How can a nanobody hold a surface where greasy side chains, exposed backbone and acidic loops lie side by side? This is the problem posed by a site on the molecular chaperone Tir from Verrucomicrobiota: covering hydrocarbon is favorable, but polar groups stripped of water need new partners. All structures and binding outcomes here come from computation rather than measurement.

The target, possibly a single domain: METLKQYLATLKNTLGLDKLELNDDNQTYLLFDDIILVQITYKDDDSVELLAKLGVVDADNEALYQRIMEANLFWNGTEGAILSMDPVSQSIELVRRELMPDIPDYKFFEKRIESFVNVAEHWIKTIAEESGSEANAAVGMQI

The starting nanobody: EVQLVESGGGVVQPGGSLRLSCVASRIIVRRHPMAWYRQTPGNQRDWLATIRPDGSINYADSVKGRFTVSRDNAKNTVYLQMNSLRPEDTALYYCRDLLWGYWGQGTLVTVSS

Backbone model:
Amino acid sequence: METLKQYLATLKNTLGLDKLELNDDNQTYLLFDDIILVQITYKDDDSVELLAKLGVVDADNEALYQRIMEANLFWNGTEGAILSMDPVSQSIELVRRELMPDIPDYKFFEKRIESFVNVAEHWIKTIAEESGSEANAAVGMQI
Amino acid sequence: EVQLVESGGGVVQPGGSLRLSCVASRIIVRRHPMAWYRQTPGNQRDWLATIRPDGSINYADSVKGRFTVSRDNAKNTVYLQMNSLRPEDTALYYCRDLLWGYWGQGTLVTVSS
């Protein structure tokens, strides 16, 4: 936990933020471009989890779900993260978990964040483009 | 964290009008696709309309011509103007953020004589 707190303090200064610190649930948040919200959670096993919500996908959009499944194969489309669906929100989520010892210094931590944000941005755009169809998906946007 | 708060629901006679509001916090409504849904007891939530960041809007056939979506970026608010209301429009109305998937708690609309 102390190592992650040090990395977050350095990242706060690097990004010019007023505040970046873990809350009572051991979580903090980064927001890029008003659309890329990265949740950072410290876990009891001395790991860090990154999570971003990427957009709601209609249940009948089989082609997009197939692309998501294919991207997870050997992490080919995720750079070490995983794409999943939150059944409550029905938003596609990007998640990566790493043990803190596998992040040996701040430079590695910064690159992990950068990689995760870039992948999240790519998938937000991809989901928006393939889910941005209008009237022909009107019924399929029901939950 | 993120909150969507609907308001403006109430009781109205058939043929009447209501304007619903959805005030967002920790979401910039100009940057997120936002949608309206409704739910009657025993049924799933039905999609009504979506407004997208580029300003494009789609409506379900059941409300097209009677309902209008708009937003006020300065107030971070999305609106649903409902005209020519019918008894079958009686439902709990929800606002939803389609980027992160958050729902509001809903506002009740009752159309009765």

Numbering runs sequentially along each chain, without an antibody scheme. Residues belong to the nanobody unless marked as the target's, and CDR1 to CDR3 are its binding loops. Each candidate is compared with the parent sequence, the best design so far.

## Candidate 1

What happens on changing Asp97 to Glu and Tyr102 to Val?

The pair is predicted to diminish binding and is dropped. Both original CDR3 residues only graze the target, at its Val56 and Lys53 respectively. The candidate has no reliable modelled placement, and these light contacts do not explain the loss.

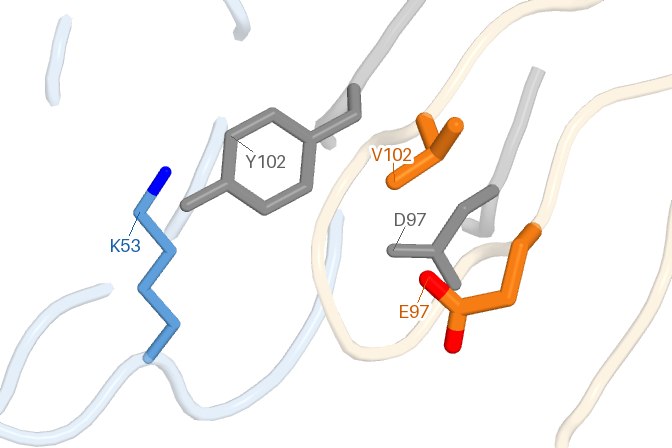
Asp97 to Glu and Tyr102 to Val are shown with target Lys53, with old side chains gray, new ones orange and target residues blue. In every panel, a dashed line is a polar contact in that particular model; a bond that most other predictions lack is treated as absent in the text.

## Candidate 2

How do Arg52 to His and Trp100 to Leu fare?

They are predicted to be deleterious, so the parent sequence stays. Arg52 in CDR2 makes little contact, but Trp100 in CDR3 lies against target Leu31, Ile35, Leu37 and Lys53. The smaller leucine may cover this patch poorly, although the new geometry is uncertain and neither replacement is tested alone.

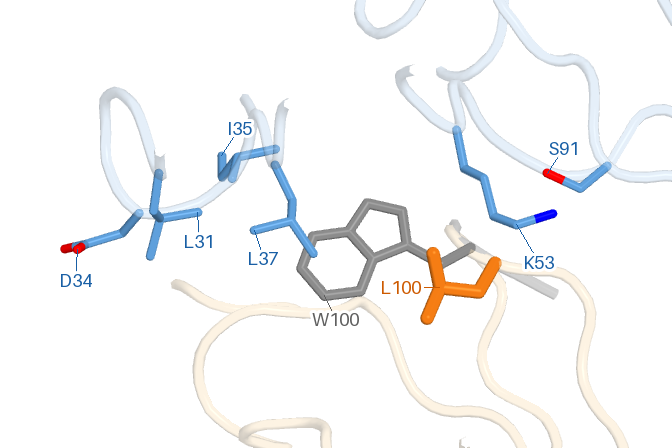
Trp100 to Leu is shown with target Leu31, Ile35, Leu37 and Lys53.

## Candidate 3

What follows from Leu99 to Met with Gly101 to Leu?

Predicted binding diminishes, and neither is kept. In CDR3, Leu99 nestles against target Ile35, Leu54 and Ile124, while Gly101 skims target Val56 and Ser89. The new contacts are unclear; methionine's flexibility or crowding at position 101 could be responsible.

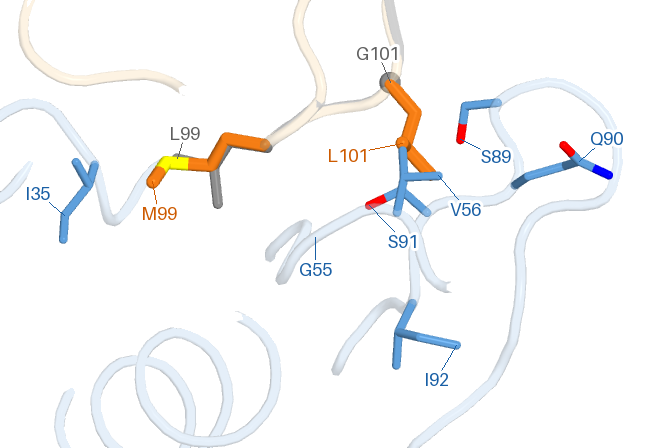
Leu99 to Met and Gly101 to Leu are overlaid on the parent pose, with target Ile35, Val56 and Ser89.

## Candidate 4

What is the effect of Leu98 to Phe and Gly101 to Phe?

This combination is predicted to be deleterious and is discarded. Leu98 in CDR3 forms a backbone-to-backbone hydrogen bond with target Val56. Two bulky rings might obstruct that close approach, but no dependable structure emerges to confirm it.

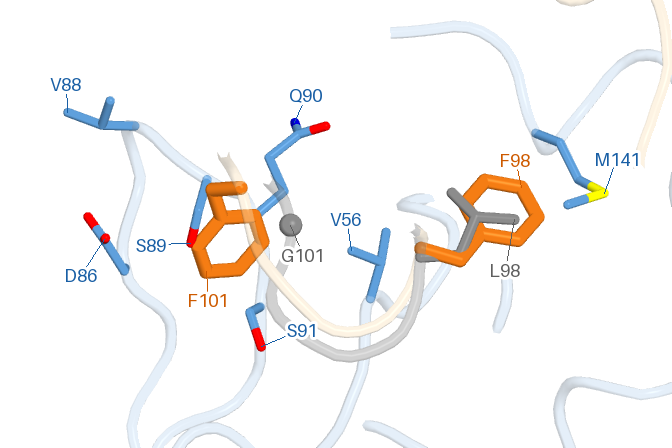
Leu98 to Phe and Gly101 to Phe are overlaid on the parent pose, with target Val56, Ser89 and Met141.

## Candidate 5

How does binding respond to Arg96 to Asp and Tyr102 to Asn?

It is predicted to diminish, leaving the parent sequence in place. Arg96 in CDR3 rests on target Val56 and hydrogen-bonds to the backbone of target Ser89, whereas Tyr102 is peripheral. Short, negative aspartate probably cannot do arginine's job, though the candidate's placement is unresolved.

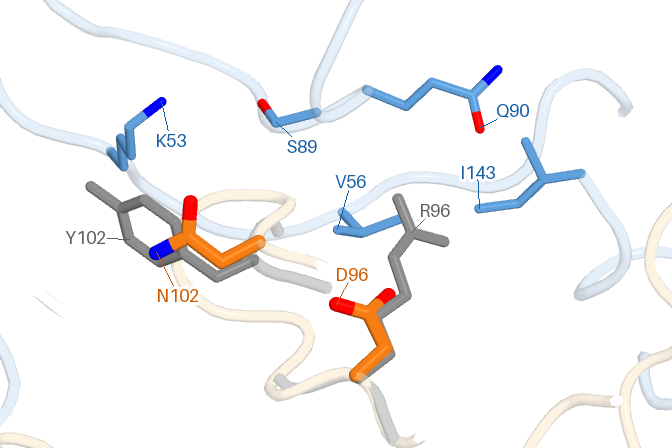
Arg96 to Asp and Tyr102 to Asn are overlaid on the parent pose, with target Lys53, Val56 and Ser89.

## Candidate 6

What do Arg31 to Asn and Leu98 to Lys do together?

They are predicted to boost binding, and both enter the parent sequence. Lys98 keeps the backbone bond to target Val56, packs against that residue and adds a salt bridge to target Glu134. In CDR1, Asn31 gives up arginine's hydrogen bond to the backbone of target Asp33.

The nanobody shifts, gaining framework contacts with target Asn136 and Ala137 while His32 loses its bond to target Asp34. Charge pairing plausibly helps, but its contribution is not isolated.

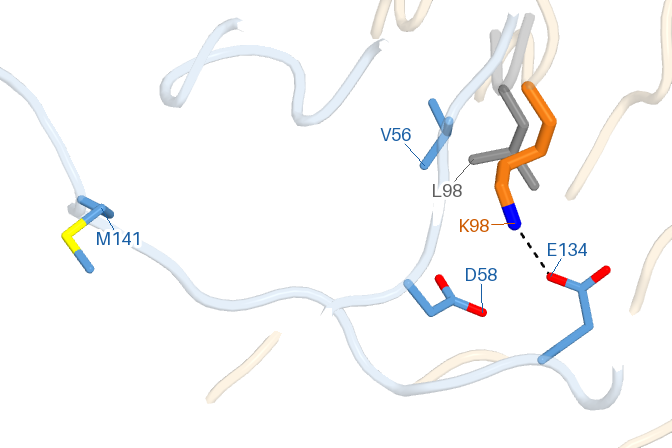
Leu98 to Lys is shown with target Val56, Asp58 and Glu134.

## Candidate 7

Where do Arg96 to Glu and Leu99 to Pro lead?

They are predicted to be strongly deleterious and are rejected. Glutamate reverses the charge of the residue bonded to target Ser89. Proline lacks an amide hydrogen and constrains the chain, so it could disrupt Leu99's backbone pairing with target Gly55. Both explanations are inferences, as no trustworthy pose results.

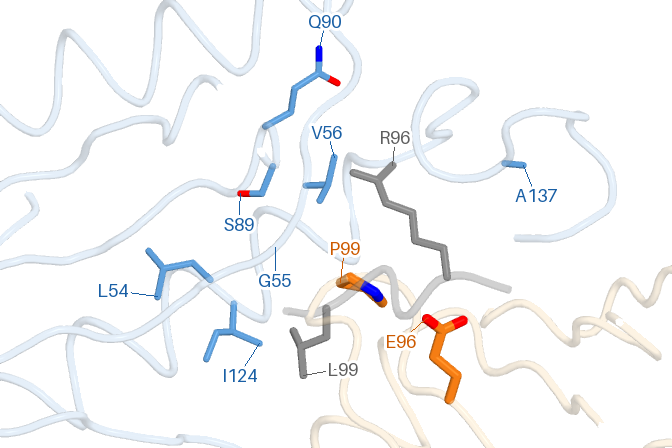
Leu99 to Pro and Arg96 to Glu are shown with target Gly55, Val56, Ser89 and Ile124.

## Candidate 8

What comes of Thr50 to Leu with Gly101 to Ile?

Binding is predicted to diminish sharply, and the parent sequence stands. Thr50 in CDR2 hydrogen-bonds to target Glu134, which a leucine side chain cannot do. Isoleucine also adds bulk near target Val56 and Ser89. With the new arrangement uncertain, either could matter.

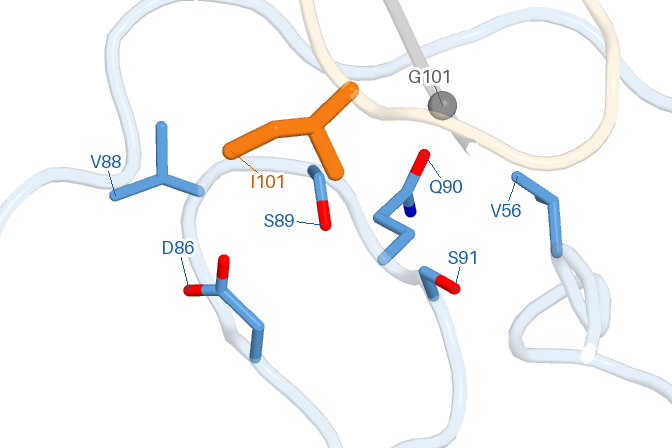
Gly101 to Ile is overlaid on the parent pose, with target Val56, Ser89 and Ser91.

## Candidate 9

What does Leu99 to Trp do alone?

This replacement is predicted to be highly deleterious and is not kept. Leucine fits against target Ile35 and Ile124 while its backbone pairs with target Gly55. The tryptophan version cannot be placed reliably, suggesting that shape matters here as well as hydrophobicity.

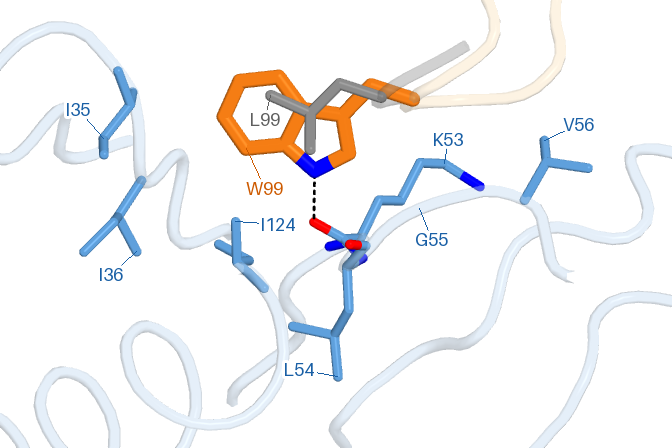
Leu99 to Trp is shown with target Ile35, Gly55 and Ile124.

## Candidate 10

How do Asn58 to His and Gly101 to Thr affect the design?

The pair is predicted to be beneficial and is carried forward. His58 in CDR2 meets target Gly132, where asparagine has no steady contact, and Thr101 packs against target Ser89, which glycine only brushes.

The pose moves, trading the contacts at target Asn136 and Ala137 for packing by Pro33, Trp47 and Thr50 on target Ala128, Gly132 and Ser131 respectively. Small, polar threonine may suit position 101 better than the larger hydrophobic residues, but each comes with a second replacement.

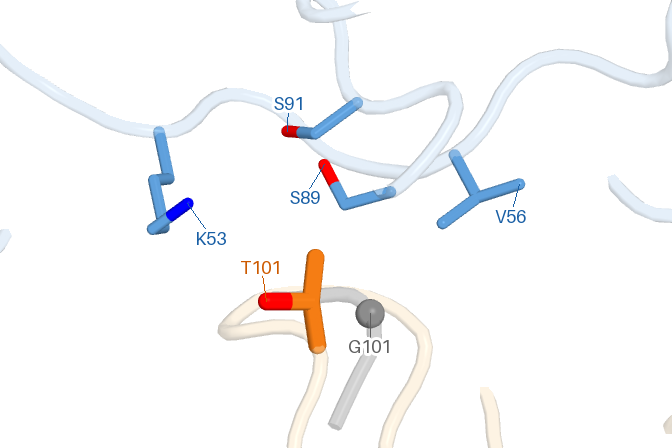
Gly101 to Thr is shown with target Val56, Ser89 and Ser91.

## Candidate 11

What results from Val29 to Ile?

It is predicted to boost binding and joins the parent sequence. Neither residue steadily touches the target, so the effect is probably indirect, perhaps through CDR1 shape. Target Asp34 gains a salt bridge with Arg30, packing from Trp100 and a restored bond from His32 to its backbone. Meanwhile, target Ile35 loses its contact with Asn31 and its hydrogen bond with Trp100.

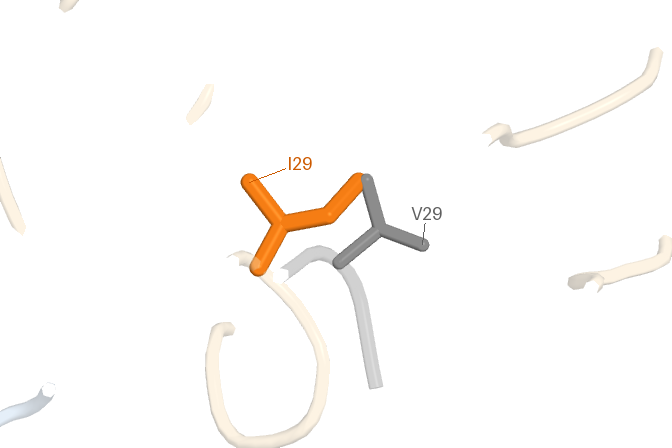
Val29 to Ile is shown with no target residue close enough to draw.

## Candidate 12

How do Pro53 to Ile and Leu99 to Gln turn out?

They are predicted to diminish binding greatly and are dropped. Pro53 in CDR2 sits against target Ala128, and Leu99 against target Ile35, Leu54 and Ile124. No clear pose emerges, but burying a polar amide among hydrocarbons could be costly, as could losing proline's rigidity.

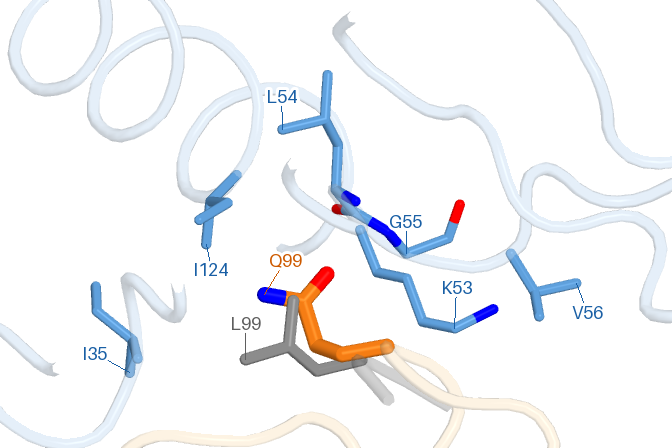
Leu99 to Gln is overlaid on the parent pose, with target Ile35, Leu54 and Ile124.

## Candidate 13

What happens with His32 to Arg and Arg96 to Gln?

Together they are predicted to be strongly deleterious, and neither is adopted. His32 and Arg96 hydrogen-bond to the target backbone at its Asp34 and Ser89 respectively. Both bonds may suffer, though the candidate's own contacts cannot be assigned.

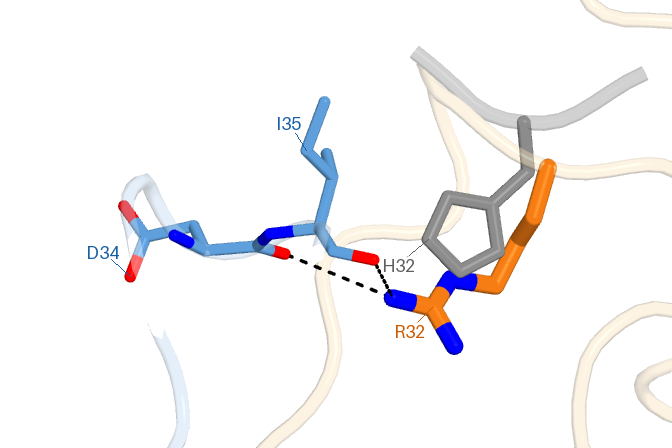
His32 to Arg is shown with target Asp34 and Ile35.

## Candidate 14

What does His32 to Arg do by itself?

It is predicted to diminish binding sharply and is set aside. The pose is again uncertain. Arginine can donate hydrogen bonds, but may be too long to reproduce histidine's bond to the backbone of target Asp34.

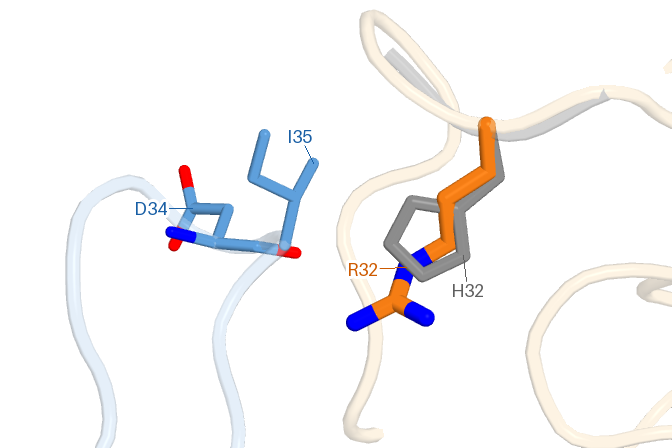
His32 to Arg is overlaid on the parent pose, with target Asp34 and Ile35.

## Candidate 15

And what does Arg96 to Gln do by itself?

It too is predicted to be highly deleterious, so Arg96 stays. Glutamine loses the bond to target Ser89 and merely grazes target Val56. The nanobody shifts, and Lys98 loses a hydrogen bond to target Ser131. Arginine's reach or charge may therefore help position CDR3.

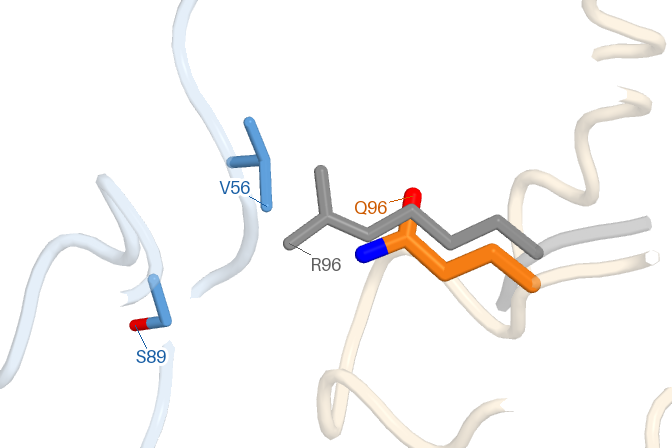
Arg96 to Gln is shown with target Val56 and Ser89.

## Candidate 16

How does Ile57 to Pro fare?

It is predicted to be about neutral, and the parent sequence is retained. Neither side chain at this CDR2 position makes lasting contact with the target, which may explain the tolerance.

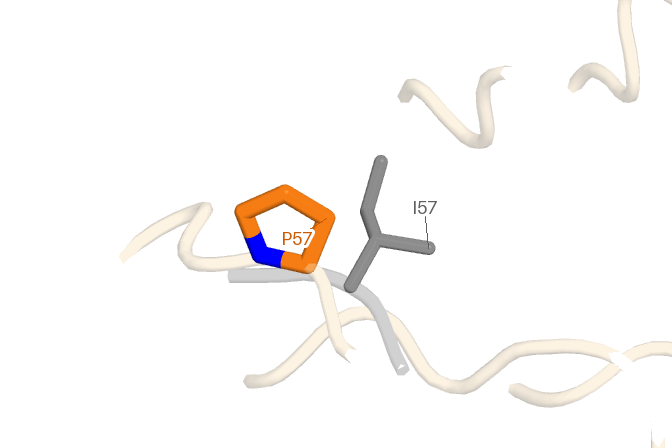
Ile57 to Pro is shown with no target residue near enough to draw.

## What the predictions favor

Candidate 11 is the best overall, carrying Val29 to Ile, Arg31 to Asn, Asn58 to His, Leu98 to Lys and Gly101 to Thr. Its predicted binding is far better than the starting design's, with moderate confidence in the modelled interface.

Its sequence: EVQLVESGGGVVQPGGSLRLSCVASRIIIRNHPMAWYRQTPGNQRDWLATIRPDGSIHYADSVKGRFTVSRDNAKNTVYLQMNSLRPEDTALYYCRDKLWTYWGQGTLVTVSS

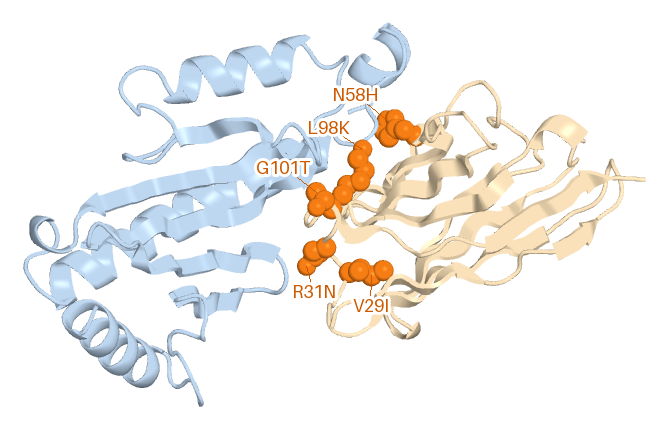
The final complex shows the target in pale blue and the nanobody in pale orange, with replaced side chains as orange spheres.

The predictions favor a hydrophobic center in CDR3, with leucine at 99 and probably a broad aromatic residue at 100, covering the patch around target Ile35. Around it, they favor His32 and Arg96 as partners for the target's backbone, and positive charges facing its acids: in the final model, Arg30 pairs with target Asp34 and Lys98 with target Asp58. Pro33, Trp47, Thr50, Arg52 and Pro53 extend the interface along the target's stretch from Ala128 to Glu134.

Isoleucine is preferred at 29, while support for Asn31, His58, Lys98 and Thr101 comes only from paired replacements. The clearest things to avoid are tryptophan at 99, arginine at 32 and glutamine at 96. Less directly, the predictions disfavor acids at 96, other departures from leucine at 99, and large hydrophobic side chains at 101.